# A minibinder against the core domain of a phenylalanyl-tRNA synthetase beta chain

The binder covered a surface of loops and short strands on the phenylalanyl-tRNA synthetase beta chain core domain-containing protein from Mesangiospermae, where exposed backbone and hydrophobic patches lay among charged side chains. All structures and outcomes here reflect a prediction model's view of the interface, and none came from laboratory measurement.

Target sequence: MHMFTHRYFTGRTMFLGQVARAGYMEVLTFVLTSHEENFDMLNRTDDGNKAVIIANPRTSEFEVVRSSLMSCLLKTLKHNIDHPRPIKIFEVGDVVSLDTSRDVGASNNRRLAALYCNSNSGFEEIMGLVDRIVKIVTHSPRIKFGQTYYVPSSEPEFFTKRQCKIVTSDGKQVGYLGIVHAEVLRKFGIPDPCTFVEIDIEALL

Starting binder, 69 residues: DNDVEVELYRNASGRAVLEISRPLDTPEDRRLANRALRVLYAGPDDASGEVISARATPAGDVEFSARRR

This is the structural model for those sequences.
Amino acid sequence: MHMFTHRYFTGRTMFLGQVARAGYMEVLTFVLTSHEENFDMLNRTDDGNKAVIIANPRTSEFEVVRSSLMSCLLKTLKHNIDHPRPIKIFEVGDVVSLDTSRDVGASNNRRLAALYCNSNSGFEEIMGLVDRIVKIVTHSPRIKFGQTYYVPSSEPEFFTKRQCKIVTSDGKQVGYLGIVHAEVLRKFGIPDPCTFVEIDIEALL
Amino acid sequence: DNDVEVELYRNASGRAVLEISRPLDTPEDRRLANRALRVLYAGPDDASGEVISARATPAGDVEFSARRR
Repeated sequence: MHMFTHRYFTGRTMFLGQVARAGYMEVLTFVLTSHEENFDMLNRTDDGNKAVIIANPRTSEFEVVRSSLMSCLLKTLKHNIDHPRPIKIFEVGDVVSLDTSRDVGASNNRRLAALYCNSNSGFEEIMGLVDRIVKIVTHSPRIKFGQTYYVPSSEPEFFTKRQCKIVTSDGKQVGYLGIVHAEVLRKFGIPDPCTFVEIDIEALL
Repeated sequence: DNDVEVELYRNASGRAVLEISRPLDTPEDRRLANRALRVLYAGPDDASGEVISARATPAGDVEFSARRR
């Protein structure tokens, strides 16, 4: 009880209050998803070696363990698309990837993800949230950020030049954010612009 | 018995796979599965084993285990 519950609870509590005060609503989504939602619908490719697969699948809905919180939040947004704008949701949860260094062949990583949806994309709104998170951990001796911690990126799920990595002072990537590509929004049935961020909070704890 | 158990292991070809003890037909089944999976993935980093498992009960208990084959 103590080892599992305490570690998860402590990290969750530290960030929940800060993100909630910024007006984001916490969601808790299912950790299983379809292969399509985990890859193609996010414009991501699967070479067959990135996700943990369900050995005894029951439906196409539950084919893989999620590799990112992005599809989970986009689905939640779709289900709540009639809510007043802005729609602001977040989740703290685990994602899983294949890891040959582990006996079981996979490893988990705890993420914080947030999604902002409005008539404008809210890129600066999400950067402001990241700036707040960085400030929280600056009071911890475990991790250091420089004066600039955004580095350009070119991931396919975001618009070109409207995305970045979040990096520590020693160059370690701890997260990423961007304006969600129109093709991804179309695949999830979302009619409004969105900005998404995902941060490795285990790296910050 | 309404418990949900999940197991993570390498299959015969060496690929990491997840096995789930019940169909996830109801929202309660899915809630229990999600609880078990969250404990499975948050489990101790130093656990030694070829199979790791978690079981969630409707009463709210969750058990983690690790074993060799």

The binder's second strand paired with target Ile53 and Ala55, its first strand lay against the loop carrying target Val104, and its helix crossed target Phe30 and Val31. Each variant was made from the current lead, initially the starting binder, and compared with it. All mutations were in the binder.

## The strand pairing and the Val104 loop

Leu18→Glu with Glu19→Leu, in the second strand, was predicted to strongly disfavor binding. Leu18 had paired with the target's backbone and packed against its Ile54 and Val65, while Glu19 only grazed target Asn56. The variant had no reliable pose, possibly because a carboxylate was costly to bury in that hydrophobic patch.

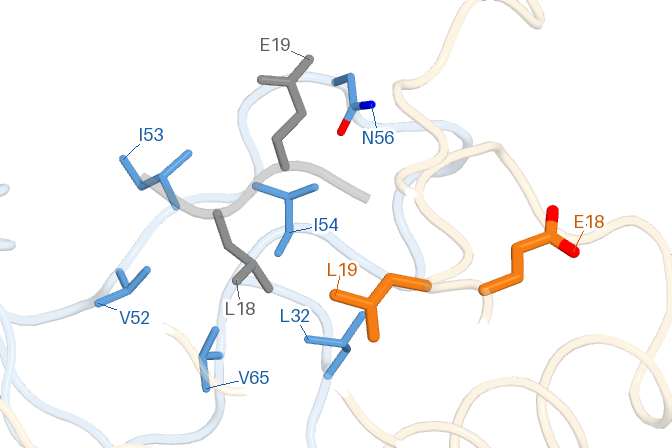
Leu18→Glu and Glu19→Leu laid onto the earlier pose near target Ile54, Asn56 and Val65, with old side chains gray, new ones orange and target residues blue. Dashes in these pictures mark polar contacts in a single prediction; the text goes by what most predictions agree on, which may be fewer bonds.

With Leu8→Phe and Val51→Ile, the modelled hold on the target was looser. Leu8, in the first strand, had rested on target Val104, whereas Val51, in the third, made no consistent contact. The binder could not be placed confidently, so crowding by the ring was only a possible explanation.

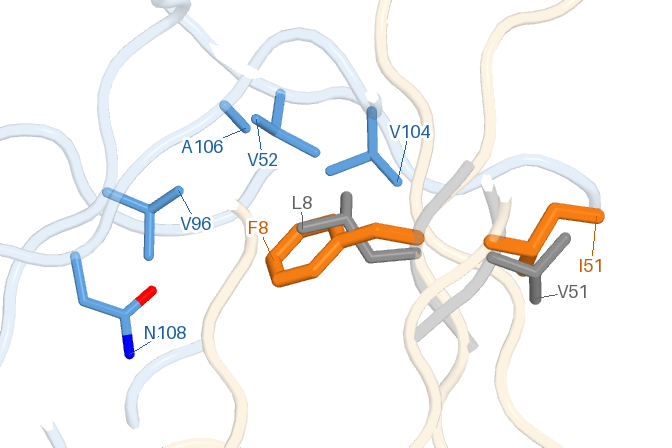
Leu8→Phe and Val51→Ile near target Val52, Val104 and Ala106.

For Asp45→Asn with Val62→Ser, predicted binding was higher, and this variant became the current lead. Asp45, in the helix, had made a backbone hydrogen bond with target Arg102, which Asn45 merely brushed. Position 62, in the fourth strand, had no steady target contact either way. The contacts did not explain the gain.

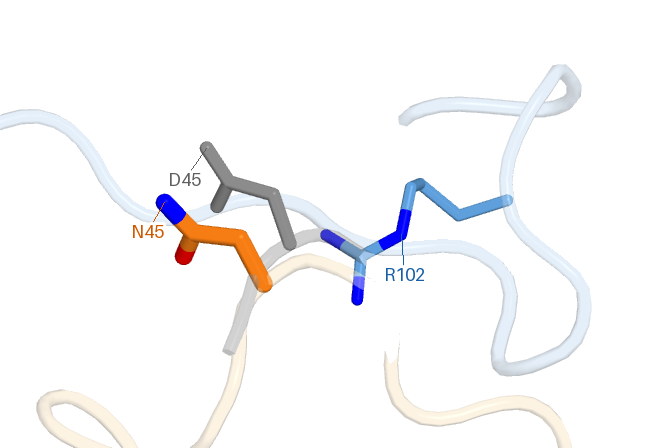
Asp45→Asn beside target Arg102.

Leu8→Tyr with Ile20→Lys was computed to weigh heavily against binding. Leu8 had packed on target Val104, and second-strand Ile20 on target Ile54, with a backbone hydrogen bond to target Asn56. No dependable pose emerged. Either a bulky ring or a new charge could have disrupted these nonpolar contacts.

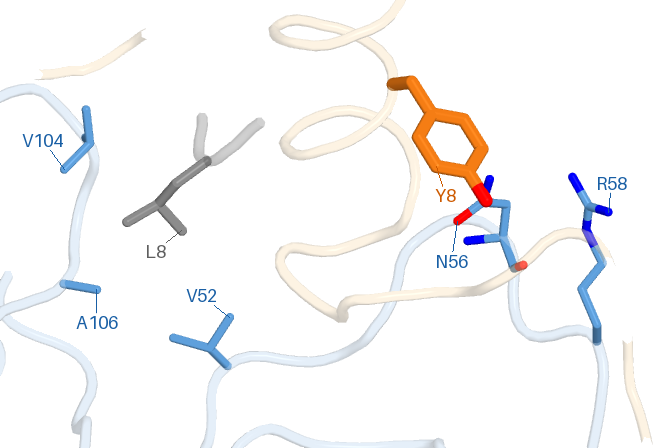
Leu8→Tyr laid onto the earlier pose near target Val52, Val104 and Ala106.

Tyr9→His with Ile20→Val loosened the predicted hold. First-strand position 9 touched the target only lightly with either residue, but the shorter Val20 lost isoleucine's contacts with target Ile54 and Asn56. The pose also shifted, taking binder Ile52 off target Val104 and bringing binder Glu50 near the like-charged target Asp103.

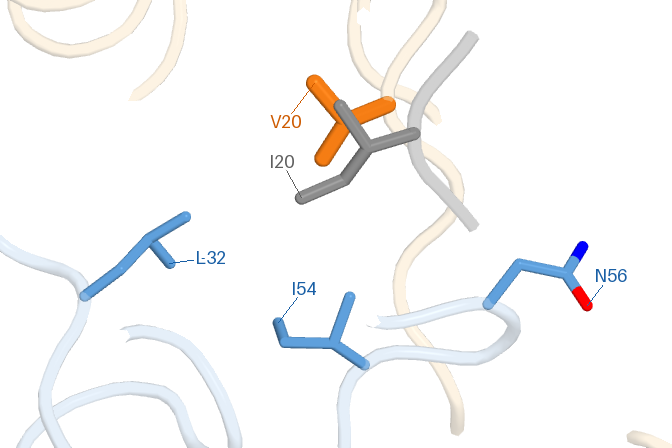
Ile20→Val near target Leu32, Ile54 and Asn56.

For Leu8→Phe with Gly49→Arg, expected binding was much lower, and the pose was uncertain. Leu8 had packed on target Val104, while Gly49, in a loop, had skimmed target Asp103 and Val104. Every aromatic at position 8 had now accompanied a loss of confident placement, suggesting limited room, although none was tested alone.

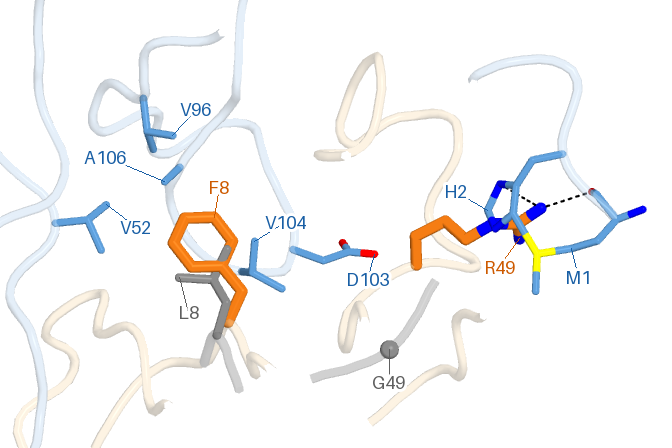
Leu8→Phe and Gly49→Arg near target Val52, Asp103 and Val104.

## The helix face and its flanking loops

Tyr41→Leu, within the helix, was predicted to strongly favor binding and was carried into the current lead. Tyrosine had packed on target Val65, Val96 and Asn108. Leucine lay against target Val31, Asp94 and Val96 and kept the backbone hydrogen bond to Asn108.

The smaller side chain probably let the helix seat better. Binder Arg38 gained contacts with target Leu28 and Thr29, and binder Leu8 reached target Val52, although binder Ala33 left target Phe30.

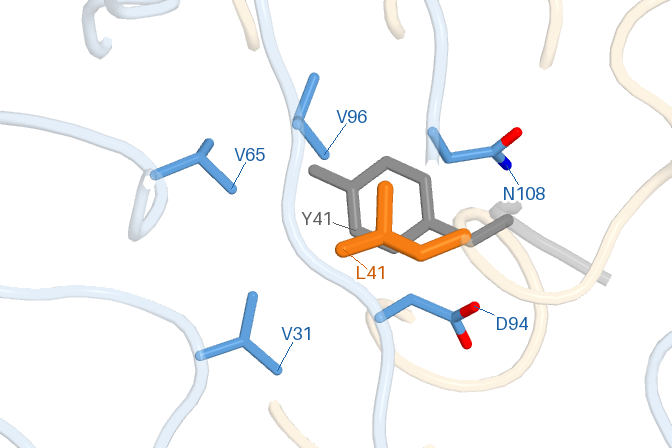
Tyr41→Leu among target Val31, Val65, Asp94, Val96 and Asn108.

With Arg30→Gln and Phe64→Asn, the computed hold was much looser. Arg30, in the helix, had lain against target Phe30 and Phe62 and formed a salt bridge with target Glu61. Glutamine kept only the Phe30 contact, and binder Leu24 also left target Phe62. Fourth-strand Phe64 had scarcely touched the target, but making it polar might have affected the binder's fold.

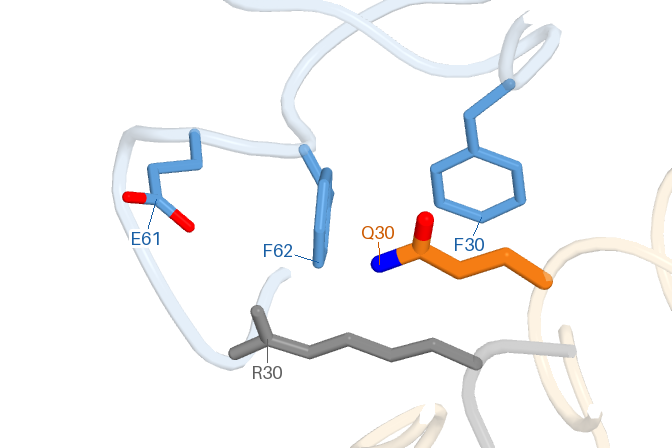
Arg30→Gln beside target Phe30, Glu61 and Phe62.

For Arg10→His with Arg38→Lys, predicted binding was far lower. First-strand Arg10 had hydrogen-bonded to the backbone of target Thr100, Arg102 and Asp103, and histidine kept only the Asp103 bond. Lys38 packed on target Val31 but lacked arginine's hydrogen bond to target Thr29 and salt bridge to target Glu91. Arginine's reach and branched, hydrogen-donating tip plausibly mattered at one or both sites.

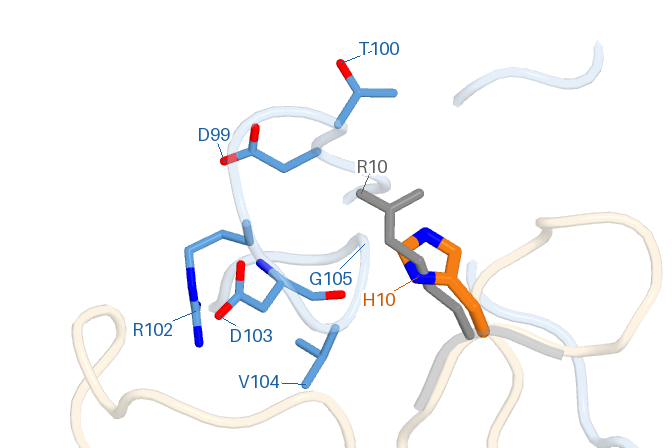
Arg10→His against the target loop from Asp99 to Gly105.

## The outer strands and the region around Asn108

Ser62→Met with Phe64→Leu had a neutral predicted influence on binding, and neither was kept. Met62, like serine, found no consistent partner. Leu64 traded a faint contact with target Met1 for backbone pairing with target His2 and packing on target Phe4. The target's N-terminus may have been too mobile to reward these contacts.

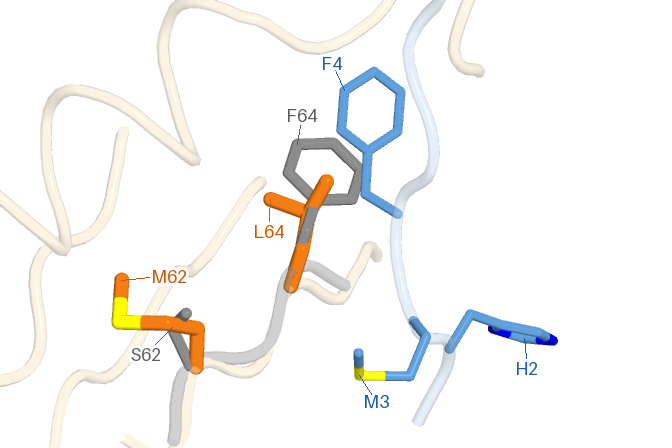
Phe64→Leu and Ser62→Met near target His2, Met3 and Phe4.

Asn45→Leu with Phe64→Tyr left the modelled hold neither tighter nor looser, so the current lead stood. In that lead, Asn45 hydrogen-bonded with target Arg102 and Asn108. Leucine lost those bonds but still packed on target Ser107 and Asn108, while Tyr64 made no lasting contact. The hydrogen bonds therefore appeared dispensable.

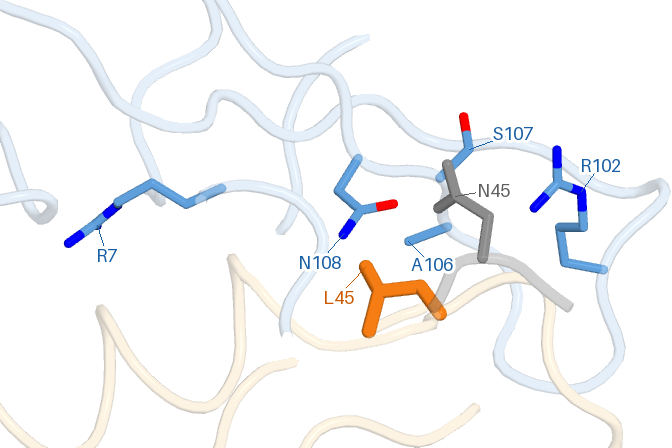
Asn45→Leu near target Arg102, Ser107 and Asn108.

For Ile52→Thr with Ser62→Pro, computed binding was lower. Third-strand Ile52 had packed on target Val104, which the smaller, more polar threonine hardly reached. Binder Arg10 also lost its packing on target Gly105, and binder Glu50 approached target Asp103. Pro62 made no steady contact but could have distorted its strand.

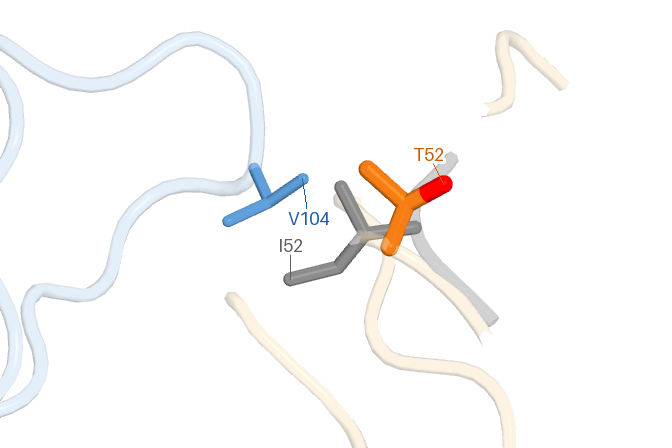
Ile52→Thr beside target Val104.

Arg38→Glu with Leu41→Lys was predicted to disfavor binding. Both new helix residues formed salt bridges, Glu38 with target Arg12 and Lys41 with target Glu202. These apparently did not repay the loss of arginine's links to target Thr29 and Glu91 and leucine's packing on target Val31, Asp94 and Val96.

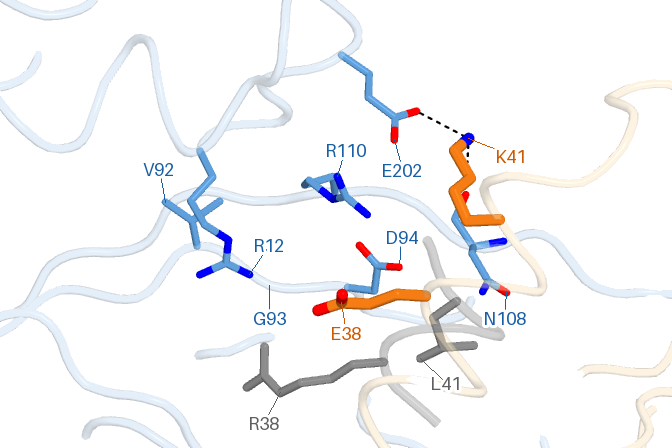
Arg38→Glu and Leu41→Lys near target Arg12, Asp94, Asn108 and Glu202.

## The second strand and both ends of the helix

With Leu18→Trp and Arg30→Asp, the expected hold was far looser. Trp18 preserved leucine's pairing and packing and also reached target Val52, but binder Leu8 lost that contact. Asp30 exchanged the salt bridge with target Glu61 for one with target Arg58 and left target Phe30, while binder Asn34 lost its bond to target Thr29. Both the ring's bulk and the reversed charge were plausible causes.

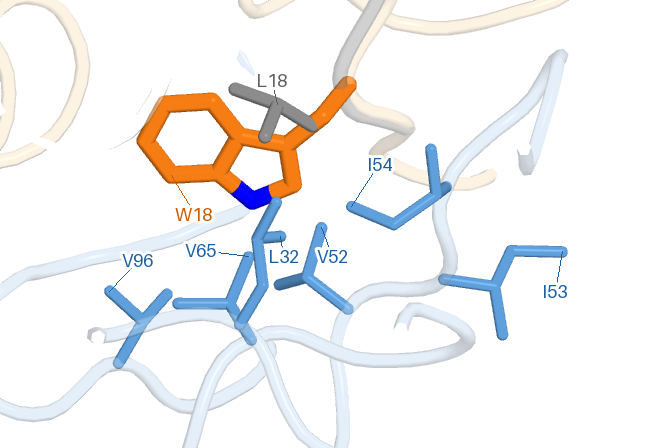
Leu18→Trp among target Val52, Ile54, Val65 and Val96.

For Ile20→Tyr with Ala42→Phe, modelled binding was much lower. Tyr20 packed on target Leu32 instead of Ile54. In the helix, Phe42 replaced a backbone hydrogen bond to target Arg7 with packing on target Phe4, Asp94 and Arg110. Binder Gly43 and Asn45 each lost a hydrogen bond to target Asn108, suggesting that the added bulk displaced the helix end.

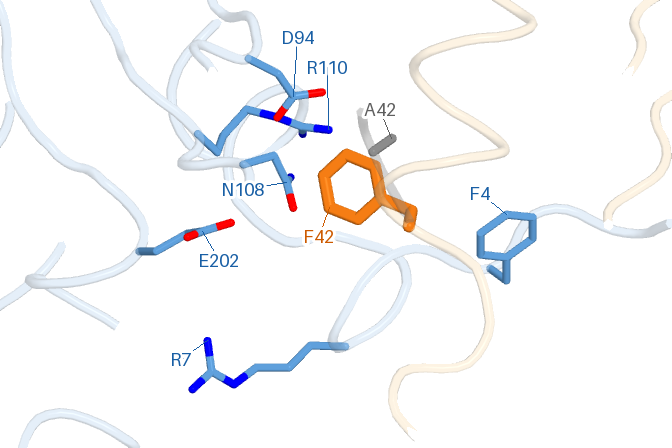
Ala42→Phe near target Phe4, Arg7, Asp94 and Arg110.

Pro44→Leu with Glu50→Asp was predicted to favor binding, and both entered the current lead. Pro44, late in the helix, had only grazed target Arg102. Leucine made a backbone hydrogen bond with it and packed along target Ala106, Ser107 and Asn108. Third-strand Asp50 packed on target Asp103, where glutamate had just brushed Val104. The added packing may have outweighed hydrogen bonds lost at binder Ala42, Gly43 and Gly49, but neither mutation was isolated.

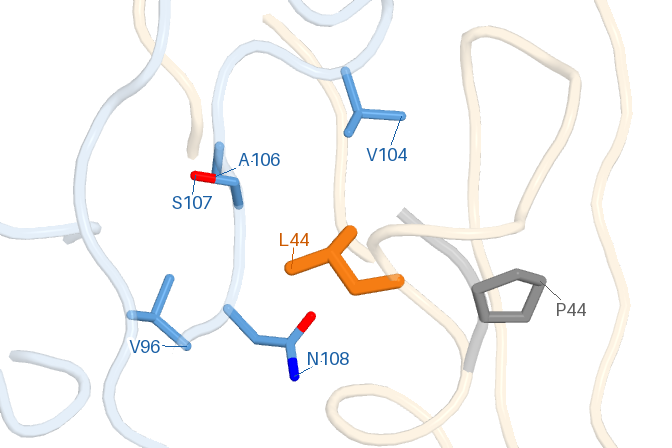
Pro44→Leu near target Ala106, Ser107 and Asn108, with the old binder laid onto the new pose.

After Leu24→Ile with Asn45→Lys, the computed hold was about the same, and neither was retained. Loop residue 24 packed on target Phe62 in both forms. Lys45 kept a bond to the backbone of target Asn108 and gained a salt bridge with target Glu202, but lost target Arg102 and Ser107. Binder Leu44 also left target Ala106, so gains and losses may have cancelled.

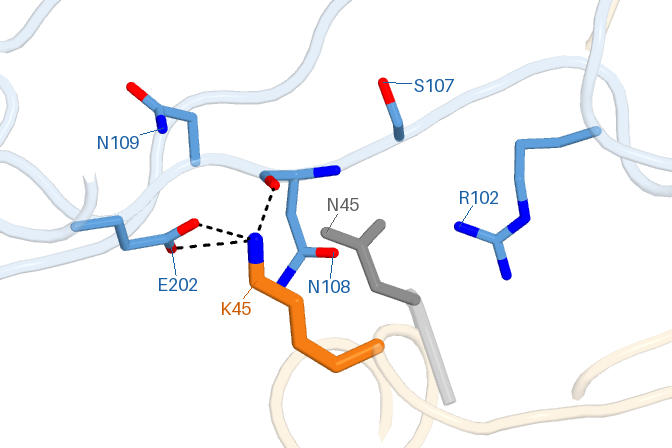
Asn45→Lys near target Arg102, Asn108 and Glu202.

## The interface as a whole

The best design carried Tyr41→Leu, Pro44→Leu, Asp45→Asn, Glu50→Asp and Val62→Ser. Its interface was modelled with confidence, and its predicted binding was far better than that of the starting binder.

Final binder: DNDVEVELYRNASGRAVLEISRPLDTPEDRRLANRALRVLLAGLNDASGDVISARATPAGDSEFSARRR

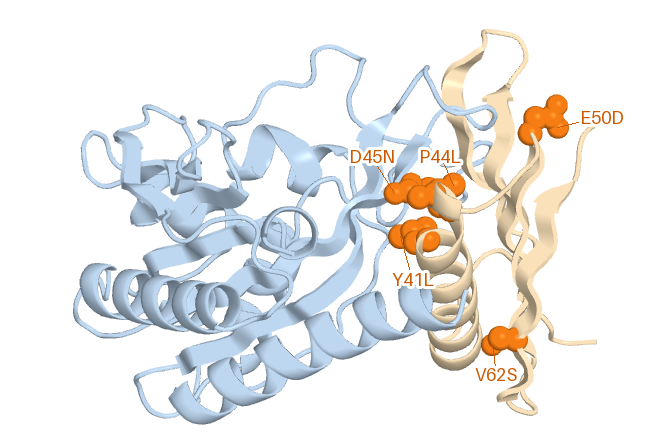
The final complex, with the target pale blue, the binder pale orange and side chains that differ from the start as orange spheres.

The predictions favored a strand paired with target Ile53 and Ala55, flanked by medium-sized aliphatic side chains: binder Leu18 and Ile20 against target Ile54, and binder Leu8 and Ile52 against target Val104. Along the helix they favored leucine at position 41, against target Val96, the only gain traced to a single mutation. Leucine at 44, along target Ala106 to Asn108, also accompanied a gain.

They also favored keeping binder Arg10 for the target backbone around Arg102, Arg30 for target Phe30, Glu61 and Phe62, and Arg38 for target Thr29 and Glu91. Binder position 45 tolerated asparagine, leucine or lysine, and position 64 accepted other hydrophobic residues.

The predictions argued against aromatics at binder positions 8, 18, 20 and 42, charges at 18, 20 and 41, smaller residues at 20 and 52, and trading established packing for new salt bridges. Because these warnings came from paired mutations, each applied more firmly to the pair than to either member.